Scientist: The target is a bacterial DUF1353 domain-containing protein: MTCISYKKGYKYQLFTSYSVDIPIKPETPIESPSEFIVLTSDGKLTLKKGYAWDGPSGPTIDTLNFMRGSLVHDALYQLMREGYLDNEFYRKPADKLLQTMCKQDGMSTIRAWWVYKGLRIGGDPAANPDNKRPISKAPSQCPEHV

The starting minibinder is: MSFEKIIDDIAEVFVDIIFKYRDDDEKLERLMDRKFAIAIRLYEKANPNPNPEDYEKFFSEFSSRVDNKIKRREKKAEEKKKQ

The predicted pose of the binder on its target:
Amino acid sequence: MTCISYKKGYKYQLFTSYSVDIPIKPETPIESPSEFIVLTSDGKLTLKKGYAWDGPSGPTIDTLNFMRGSLVHDALYQLMREGYLDNEFYRKPADKLLQTMCKQDGMSTIRAWWVYKGLRIGGDPAANPDNKRPISKAPSQCPEHV
Amino acid sequence: MSFEKIIDDIAEVFVDIIFKYRDDDEKLERLMDRKFAIAIRLYEKANPNPNPEDYEKFFSEFSSRVDNKIKRREKKAEEKKKQ
């Protein structure tokens, strides 16, 4: 029997592709294995139609001011988890970019600051390559064999 | 002085530094960090052993105080512009 591999838990999915220039400029261009995330060496980030992410977390978030920034932040964290960006070097700039983009979209200074502070305290495990979202396999007796 | 009055005074300090240091993000964030640490210590004295949801509620209320105070100052500045 042929097995499937899948990830679960995504809340949102891009309906159309989105591109933005960001201050994160890797030495070599990045294309994630899923081919949904492209980041050029001059800082053009492209997220393709169908990219899925969980969106902002937290009990009292104004999602209109947060959605665009959360999309970009999630993509950058995924590149860190996949090993394409060094999380020691790029996590702080990515967290700062989220703060900047939220303010651009109308979030107040103090609320954007709080978003950033929360990521500095608790965001490291989410960006660590060792904490990739688990892959589920089906059916339940699906083995890997020679 | 009551906890509510002290928290309101700290919120006023946040408004002051947001306006004063809008062109110096590093200094603004350092000052916000320091002043909010005071607010958190006071909150924890009044509310022992808060859970994460208690902290989020406190911050939500604190941030609303700051944002409302900013709106009031901006309204006053707008009224002065009409003179």

Where do they meet?

Colleague: On a mostly helical patch of the target, where Ile110, Trp113 and Trp114 are flanked by Lys96, Lys103, Arg111 and Lys117. All structures and binding outcomes here are computed, not measured.

Scientist: In binder helix 2, Asp33 hydrogen-bonds to target Trp113 and pairs with Lys117, while Phe36 rests on Trp113 and Trp114. How do Asp33 to Ser and Phe36 to Ile affect affinity?

Colleague: Predicted affinity falls sharply, and no reliable pose emerges. Losing a charge and a ring together may undermine the grip around target Trp113.

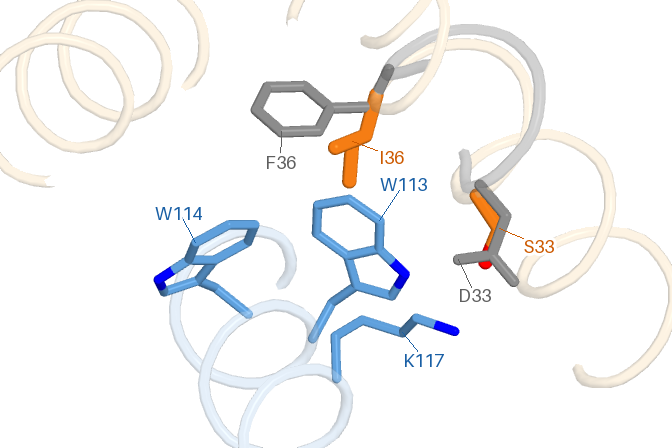
Phe36 to Ile and Asp33 to Ser, overlaid on the earlier pose, with old side chains gray, new ones orange, and target Trp113, Trp114 and Lys117 blue. Dashes in these pictures mark polar contacts in a single prediction; the text goes by what most predictions agree on, which may be fewer bonds.

Scientist: Ile18 in helix 1 touches target Thr109; Glu56 in helix 3 grazes target Pro59 and Thr60. Where do Ile18 to Asp and Glu56 to Phe leave us?

Colleague: Ahead in the predictions, so this becomes the working design. Asp18 meets target Ile110, Phe56 lies against Gly122, and binder Asp25 gains a salt bridge to Lys103. Glycine's lack of a side chain may leave room for the ring, though either substitution could be responsible.

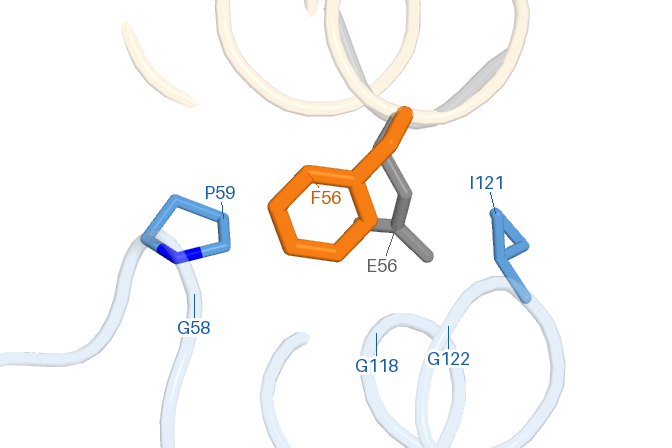
Glu56 to Phe near target Gly118, Ile121 and Gly122, with the old binder overlaid on the new pose.

Scientist: In helix 3, Ser63 contacts target Trp114 and Ile70 contacts Ile110. Is Ser63 to Asn with Ile70 to Pro an improvement?

Colleague: No, a large predicted step backward. Asn63 still reaches Trp114, but Pro70 makes no lasting contact. Proline lacks a backbone amide hydrogen and may distort the helix.

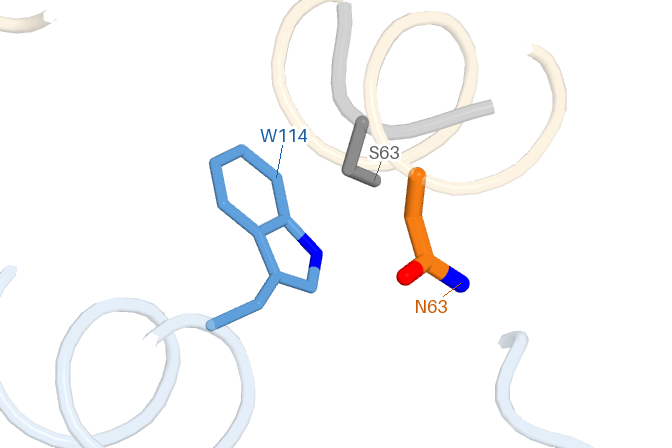
Ser63 to Asn beside target Trp114.

Scientist: Leu28 in helix 2 sits on target Thr109, and Phe56 on Gly122. Is binding impaired by Leu28 to Ile and Phe56 to Trp?

Colleague: Yes, in the model. Ile28 keeps its partner, but Trp56 only skims target Gly118, Ile121 and Gly122. Perhaps the larger ring cannot settle there.

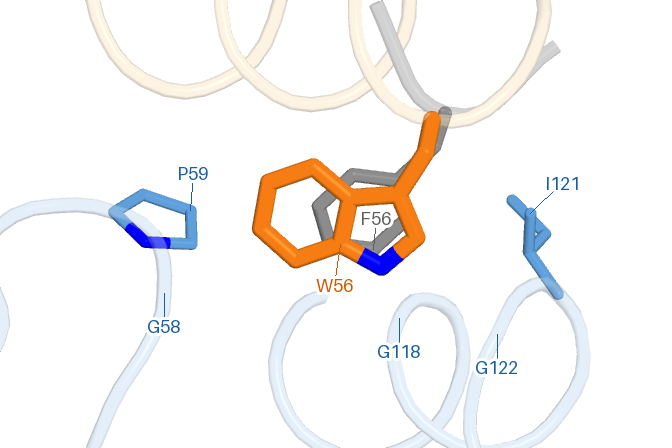
Phe56 to Trp near target Gly118, Ile121 and Gly122.

Scientist: Phe14 in helix 1 leans on target Trp113, and Asp33 bonds to Trp113 and Lys117. What do Phe14 to Leu and Asp33 to Glu do?

Colleague: Computed affinity decreases. Glu33 keeps those bonds, while Leu14 moves to target Trp114 and binder Phe56 leaves Gly122. Altered packing may be the cost.

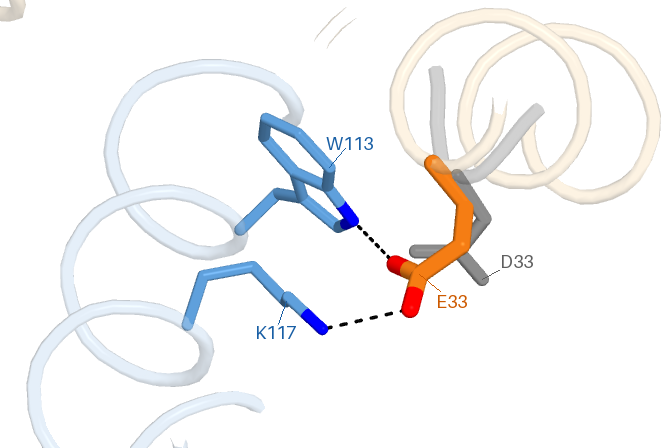
Asp33 to Glu beside target Trp113 and Lys117.

Scientist: Glu29 in helix 2 bonds to target Gln99 and Lys103 and touches Thr109 and Trp113; Ser60 in helix 3 has no steady partner. Where does the variant with Glu29 to Asp and Ser60 to Tyr stand?

Colleague: Behind the working design, by prediction. Asp29 swaps Lys103 for Lys96, Tyr60 meets Arg111, and the pose shifts. Binder Phe14 loses Trp113, which may outweigh the new contacts.

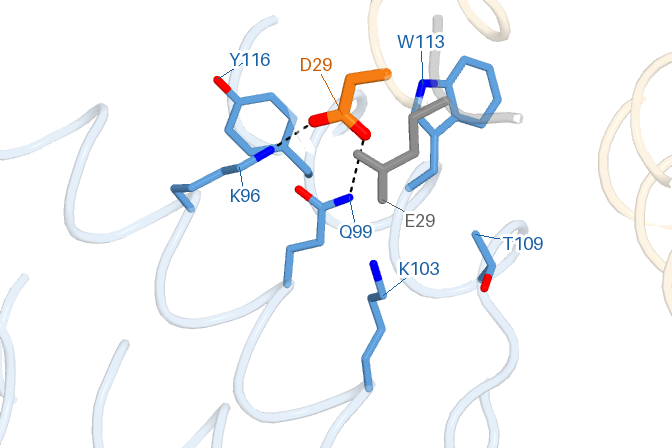
Glu29 to Asp among target Lys96, Gln99, Lys103 and Trp113.

Scientist: Asp18 touches target Ile110; binder Phe59, in helix 3, spans Trp114, Lys117, Gly118 and Ile121. Do Asp18 to Tyr and Phe59 to Ile improve things?

Colleague: No, they are a predicted setback. Tyr18 stays on Ile110, but Ile59 retains only Trp114 and Ile121. A branched chain probably covers this surface less well than a ring.

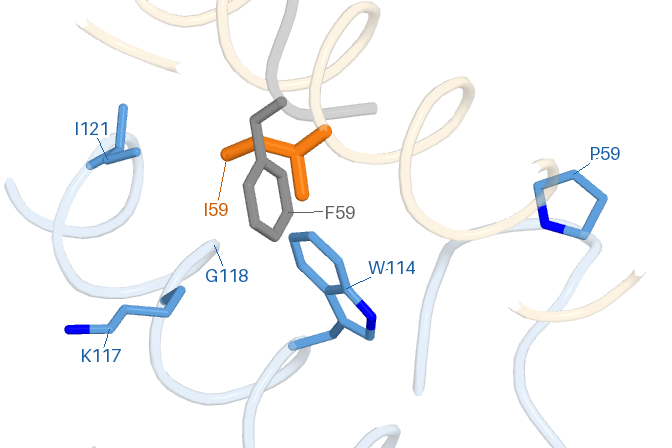
Phe59 to Ile against target Trp114, Lys117, Gly118 and Ile121.

Scientist: Glu29 has its bonds to target Gln99 and Lys103, and Ser63 touches Trp114. Do Glu29 to Tyr and Ser63 to Val impair binding?

Colleague: No, predicted binding is enhanced, and both carry forward. The pose shifts, with Tyr29 lying across target Gln99, Thr109 and Trp113, and Val63 nestling among Ile110, Arg111, Trp113 and Trp114. Binder Glu26 also pairs with Lys96. Better nonpolar burial plausibly offsets Glu29's lost bonds.

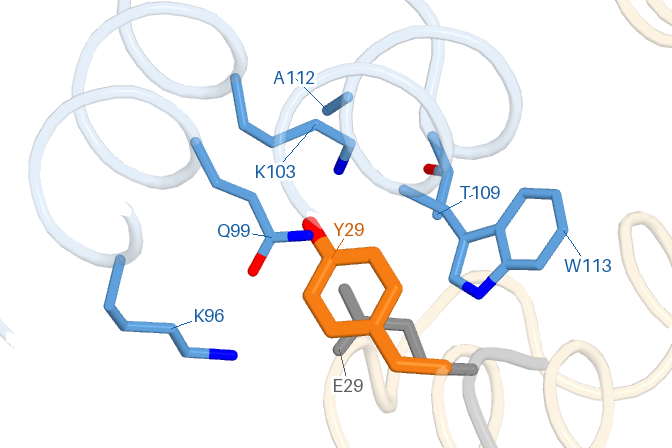
Glu29 to Tyr near target Gln99, Thr109 and Trp113.

Scientist: Leu28 touches target Thr109, and Phe36 now covers Trp113, Trp114, Lys117 and Ile121. What is the effect of Leu28 to Ser with Phe36 to Ile?

Colleague: Nothing discernible in predicted affinity, so neither is kept. Ser28 just brushes Thr109, and Ile36 holds only Trp113. The contacts don't explain this tolerance, but it hints that Asp33 mattered in the earlier collapse.

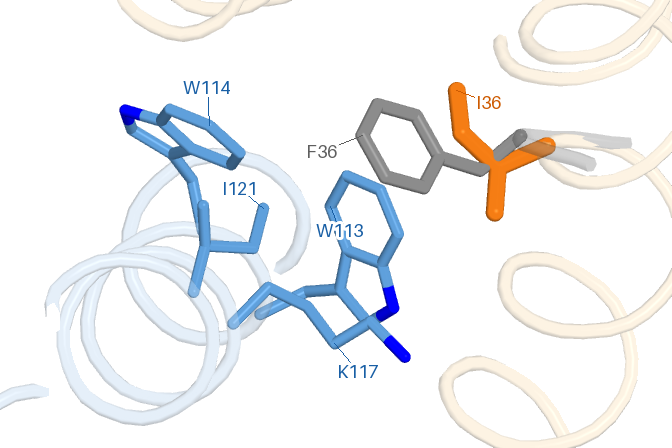
Phe36 to Ile near target Trp113, Trp114, Lys117 and Ile121.

Scientist: Tyr29 covers target Gln99, Thr109 and Trp113; nearby Met32 touches Ile110 and Trp113. How do Tyr29 to Asp and Met32 to Tyr compare?

Colleague: Level with the working design in the model, so it stays. Asp29 bonds to Lys96 and Gln99, and Tyr32 keeps methionine's partners. A gain and a loss could be cancelling.

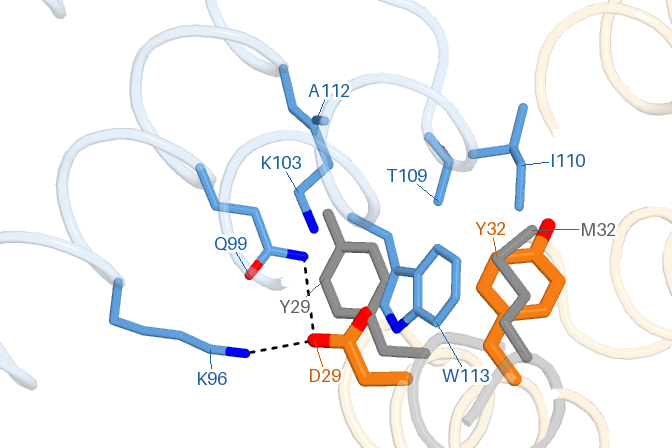
Tyr29 to Asp and Met32 to Tyr near target Lys96, Gln99, Ile110 and Trp113.

Scientist: With Tyr29 on that same patch and Phe59 on target Trp114, is Tyr29 to Glu plus Phe59 to Ile better?

Colleague: No, it is predicted to be much worse. Glu29 turns to target Lys96 and Tyr116. Ile59 keeps Trp114, but binder Phe56 loses it and Glu26 loses Lys96. Removing both rings may loosen packing around the tryptophans.

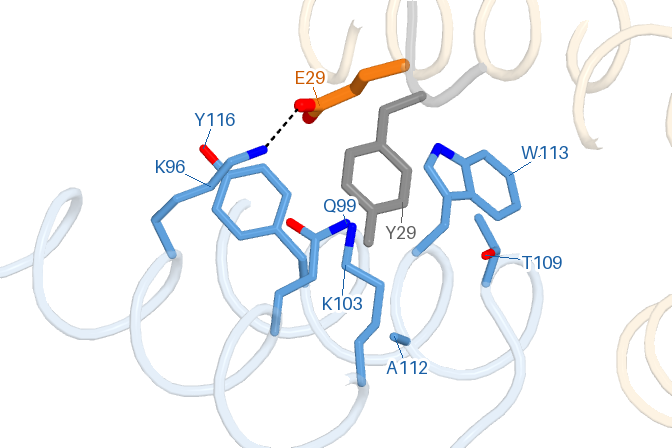
Tyr29 to Glu near target Lys96, Trp113 and Tyr116.

Scientist: Phe14 contacts target Ile110 and Trp113, and Asp33 bonds to Trp113 and Lys117. Is binding harmed by Phe14 to Trp and Asp33 to Trp?

Colleague: Yes, severely in the prediction, which finds no trustworthy arrangement. The bulky rings may crowd the site, and tryptophan cannot replace the salt bridge.

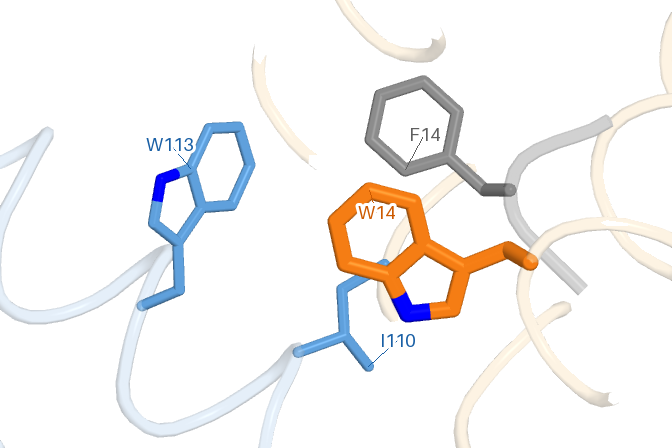
Phe14 to Trp near target Ile110 and Trp113.

Scientist: Leu28 rests on target Thr109, and Met32 on Ile110 and Trp113. How does affinity respond to Leu28 to Ser with Met32 to Tyr?

Colleague: Predicted affinity increases, making this the working design. Ser28 hardly reaches Thr109, while Tyr32 spreads over Thr109, Ile110 and Trp113. Each substitution appeared earlier in a neutral pair, so perhaps the small serine makes room for the ring.

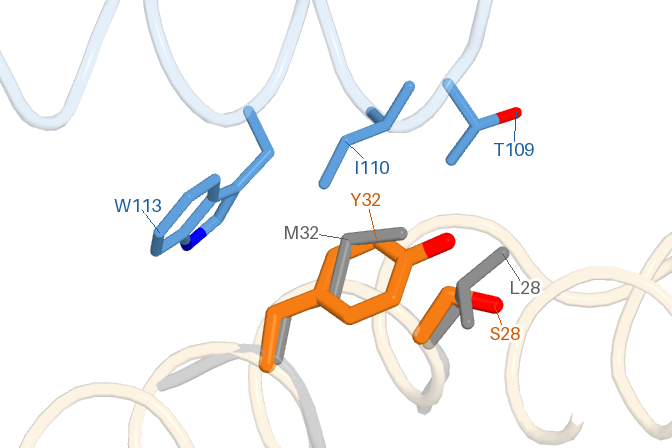
Met32 to Tyr and Leu28 to Ser near target Thr109, Ile110 and Trp113.

Scientist: Ser60 now hydrogen-bonds to target Trp114; Asn68 in helix 3 has no regular partner. Where do Ser60 to Asn and Asn68 to Arg stand?

Colleague: Level, as modelled, and not adopted. Asn60 keeps the bond and touches target Pro59, while Arg68 stays unengaged. Either small polar residue seems to serve at 60.

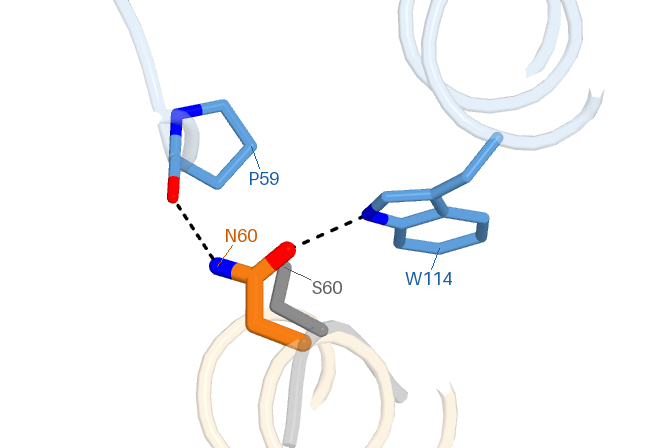
Ser60 to Asn near target Pro59 and Trp114.

Scientist: Asp67 in helix 3 bonds to target Ser108 and Arg111 and touches Ile110. Is Asp67 to Glu an improvement, alongside Ser60 to Asn at the Trp114 contact?

Colleague: No, predicted binding is on par, so nothing changes. Asn60 still bonds to Trp114, and Glu67 preserves the hydrogen bond and salt bridge. The charge probably matters more than the length.

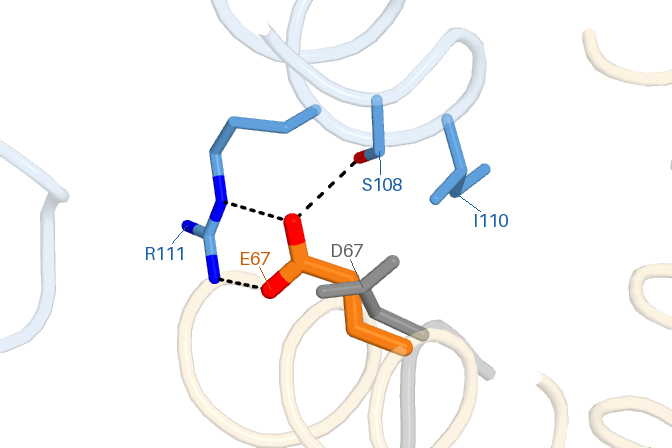
Asp67 to Glu near target Ser108, Ile110 and Arg111.

Scientist: Val13 in helix 1 makes no stable target contact. Does Val13 to Ala impair binding when paired with Ser60 to Asn beside target Trp114?

Colleague: No, predicted binding is preserved, and the working design stays. Ala13 is also out of contact and Asn60 keeps the hydrogen bond, presumably leaving the interface much as it was.

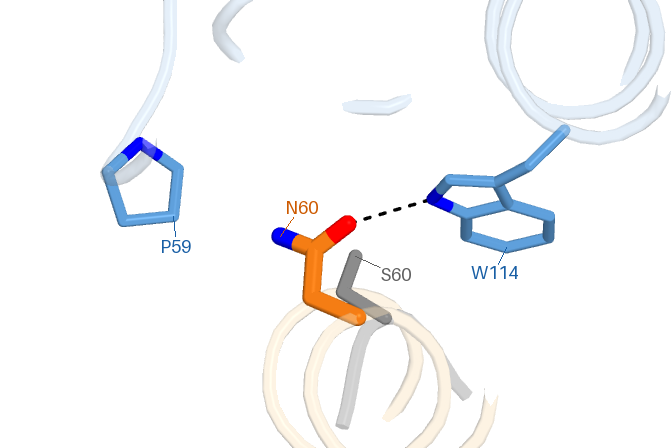
Ser60 to Asn beside target Trp114 and Pro59.

Scientist: Asp18 grazes target Thr109, and Phe56 lies on Trp114 and Gly118. What do Asp18 to Gly and Phe56 to Glu do to affinity?

Colleague: It drops steeply in the prediction, with no dependable pose. Glycine may destabilize helix 1, and glutamate puts charge where a ring covered nonpolar surface.

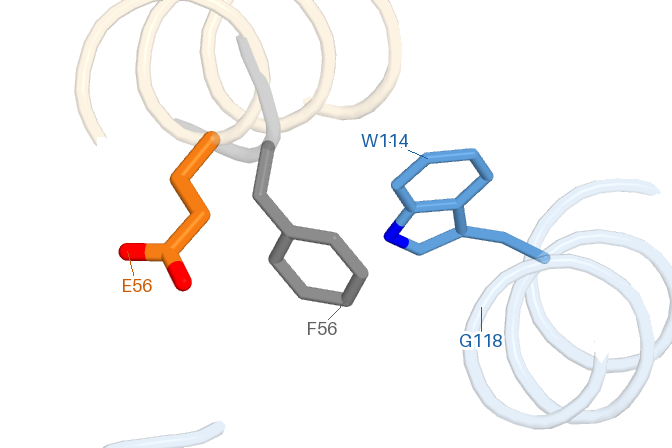
Phe56 to Glu near target Trp114 and Gly118, with the variant overlaid on the earlier pose.

Scientist: Which design is best overall?

Colleague: The one carrying Asp18, Ser28, Tyr29, Tyr32, Phe56 and Val63, predicted to bind far better than the start: MSFEKIIDDIAEVFVDIDFKYRDDDEKSYRLYDRKFAIAIRLYEKANPNPNPEDYFKFFSEFVSRVDNKIKRREKKAEEKKKQ

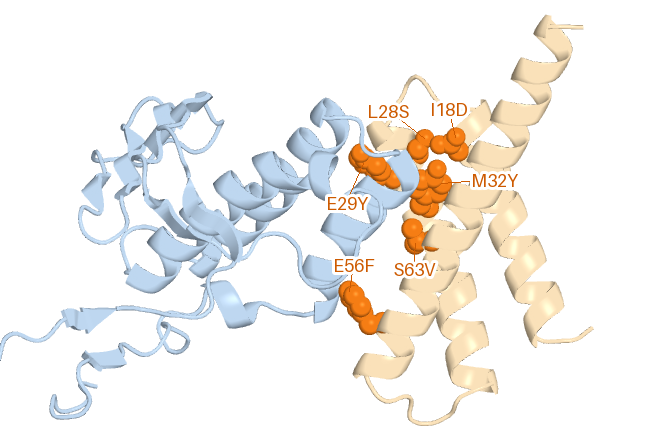
The final complex, with the target pale blue, the binder pale orange, and side chains that differ from the start as orange spheres.

Scientist: What does this target want from a binder?

Colleague: The predictions favor a nonpolar core over target Ile110, Trp113 and Trp114: binder phenylalanines at 14, 56 and 59, tyrosines at 29 and 32, a compact valine at 63, and serine at 28 beside Tyr32. Phe36 packs broadly but appears more replaceable.

Around that core, they favor binder acids facing target bases: Asp25 to Lys103, Glu26 to Lys96, Asp33 to Lys117, and Asp or Glu at 67 to Arg111. Ser or Asn at binder position 60 supplies a hydrogen bond to target Trp114.

They disfavor variants that remove the charge at binder position 33, swap out Phe14, Phe56 or Phe59, or put proline or glycine into these helices. Since the substitutions came in pairs, each single-position preference remains an inference.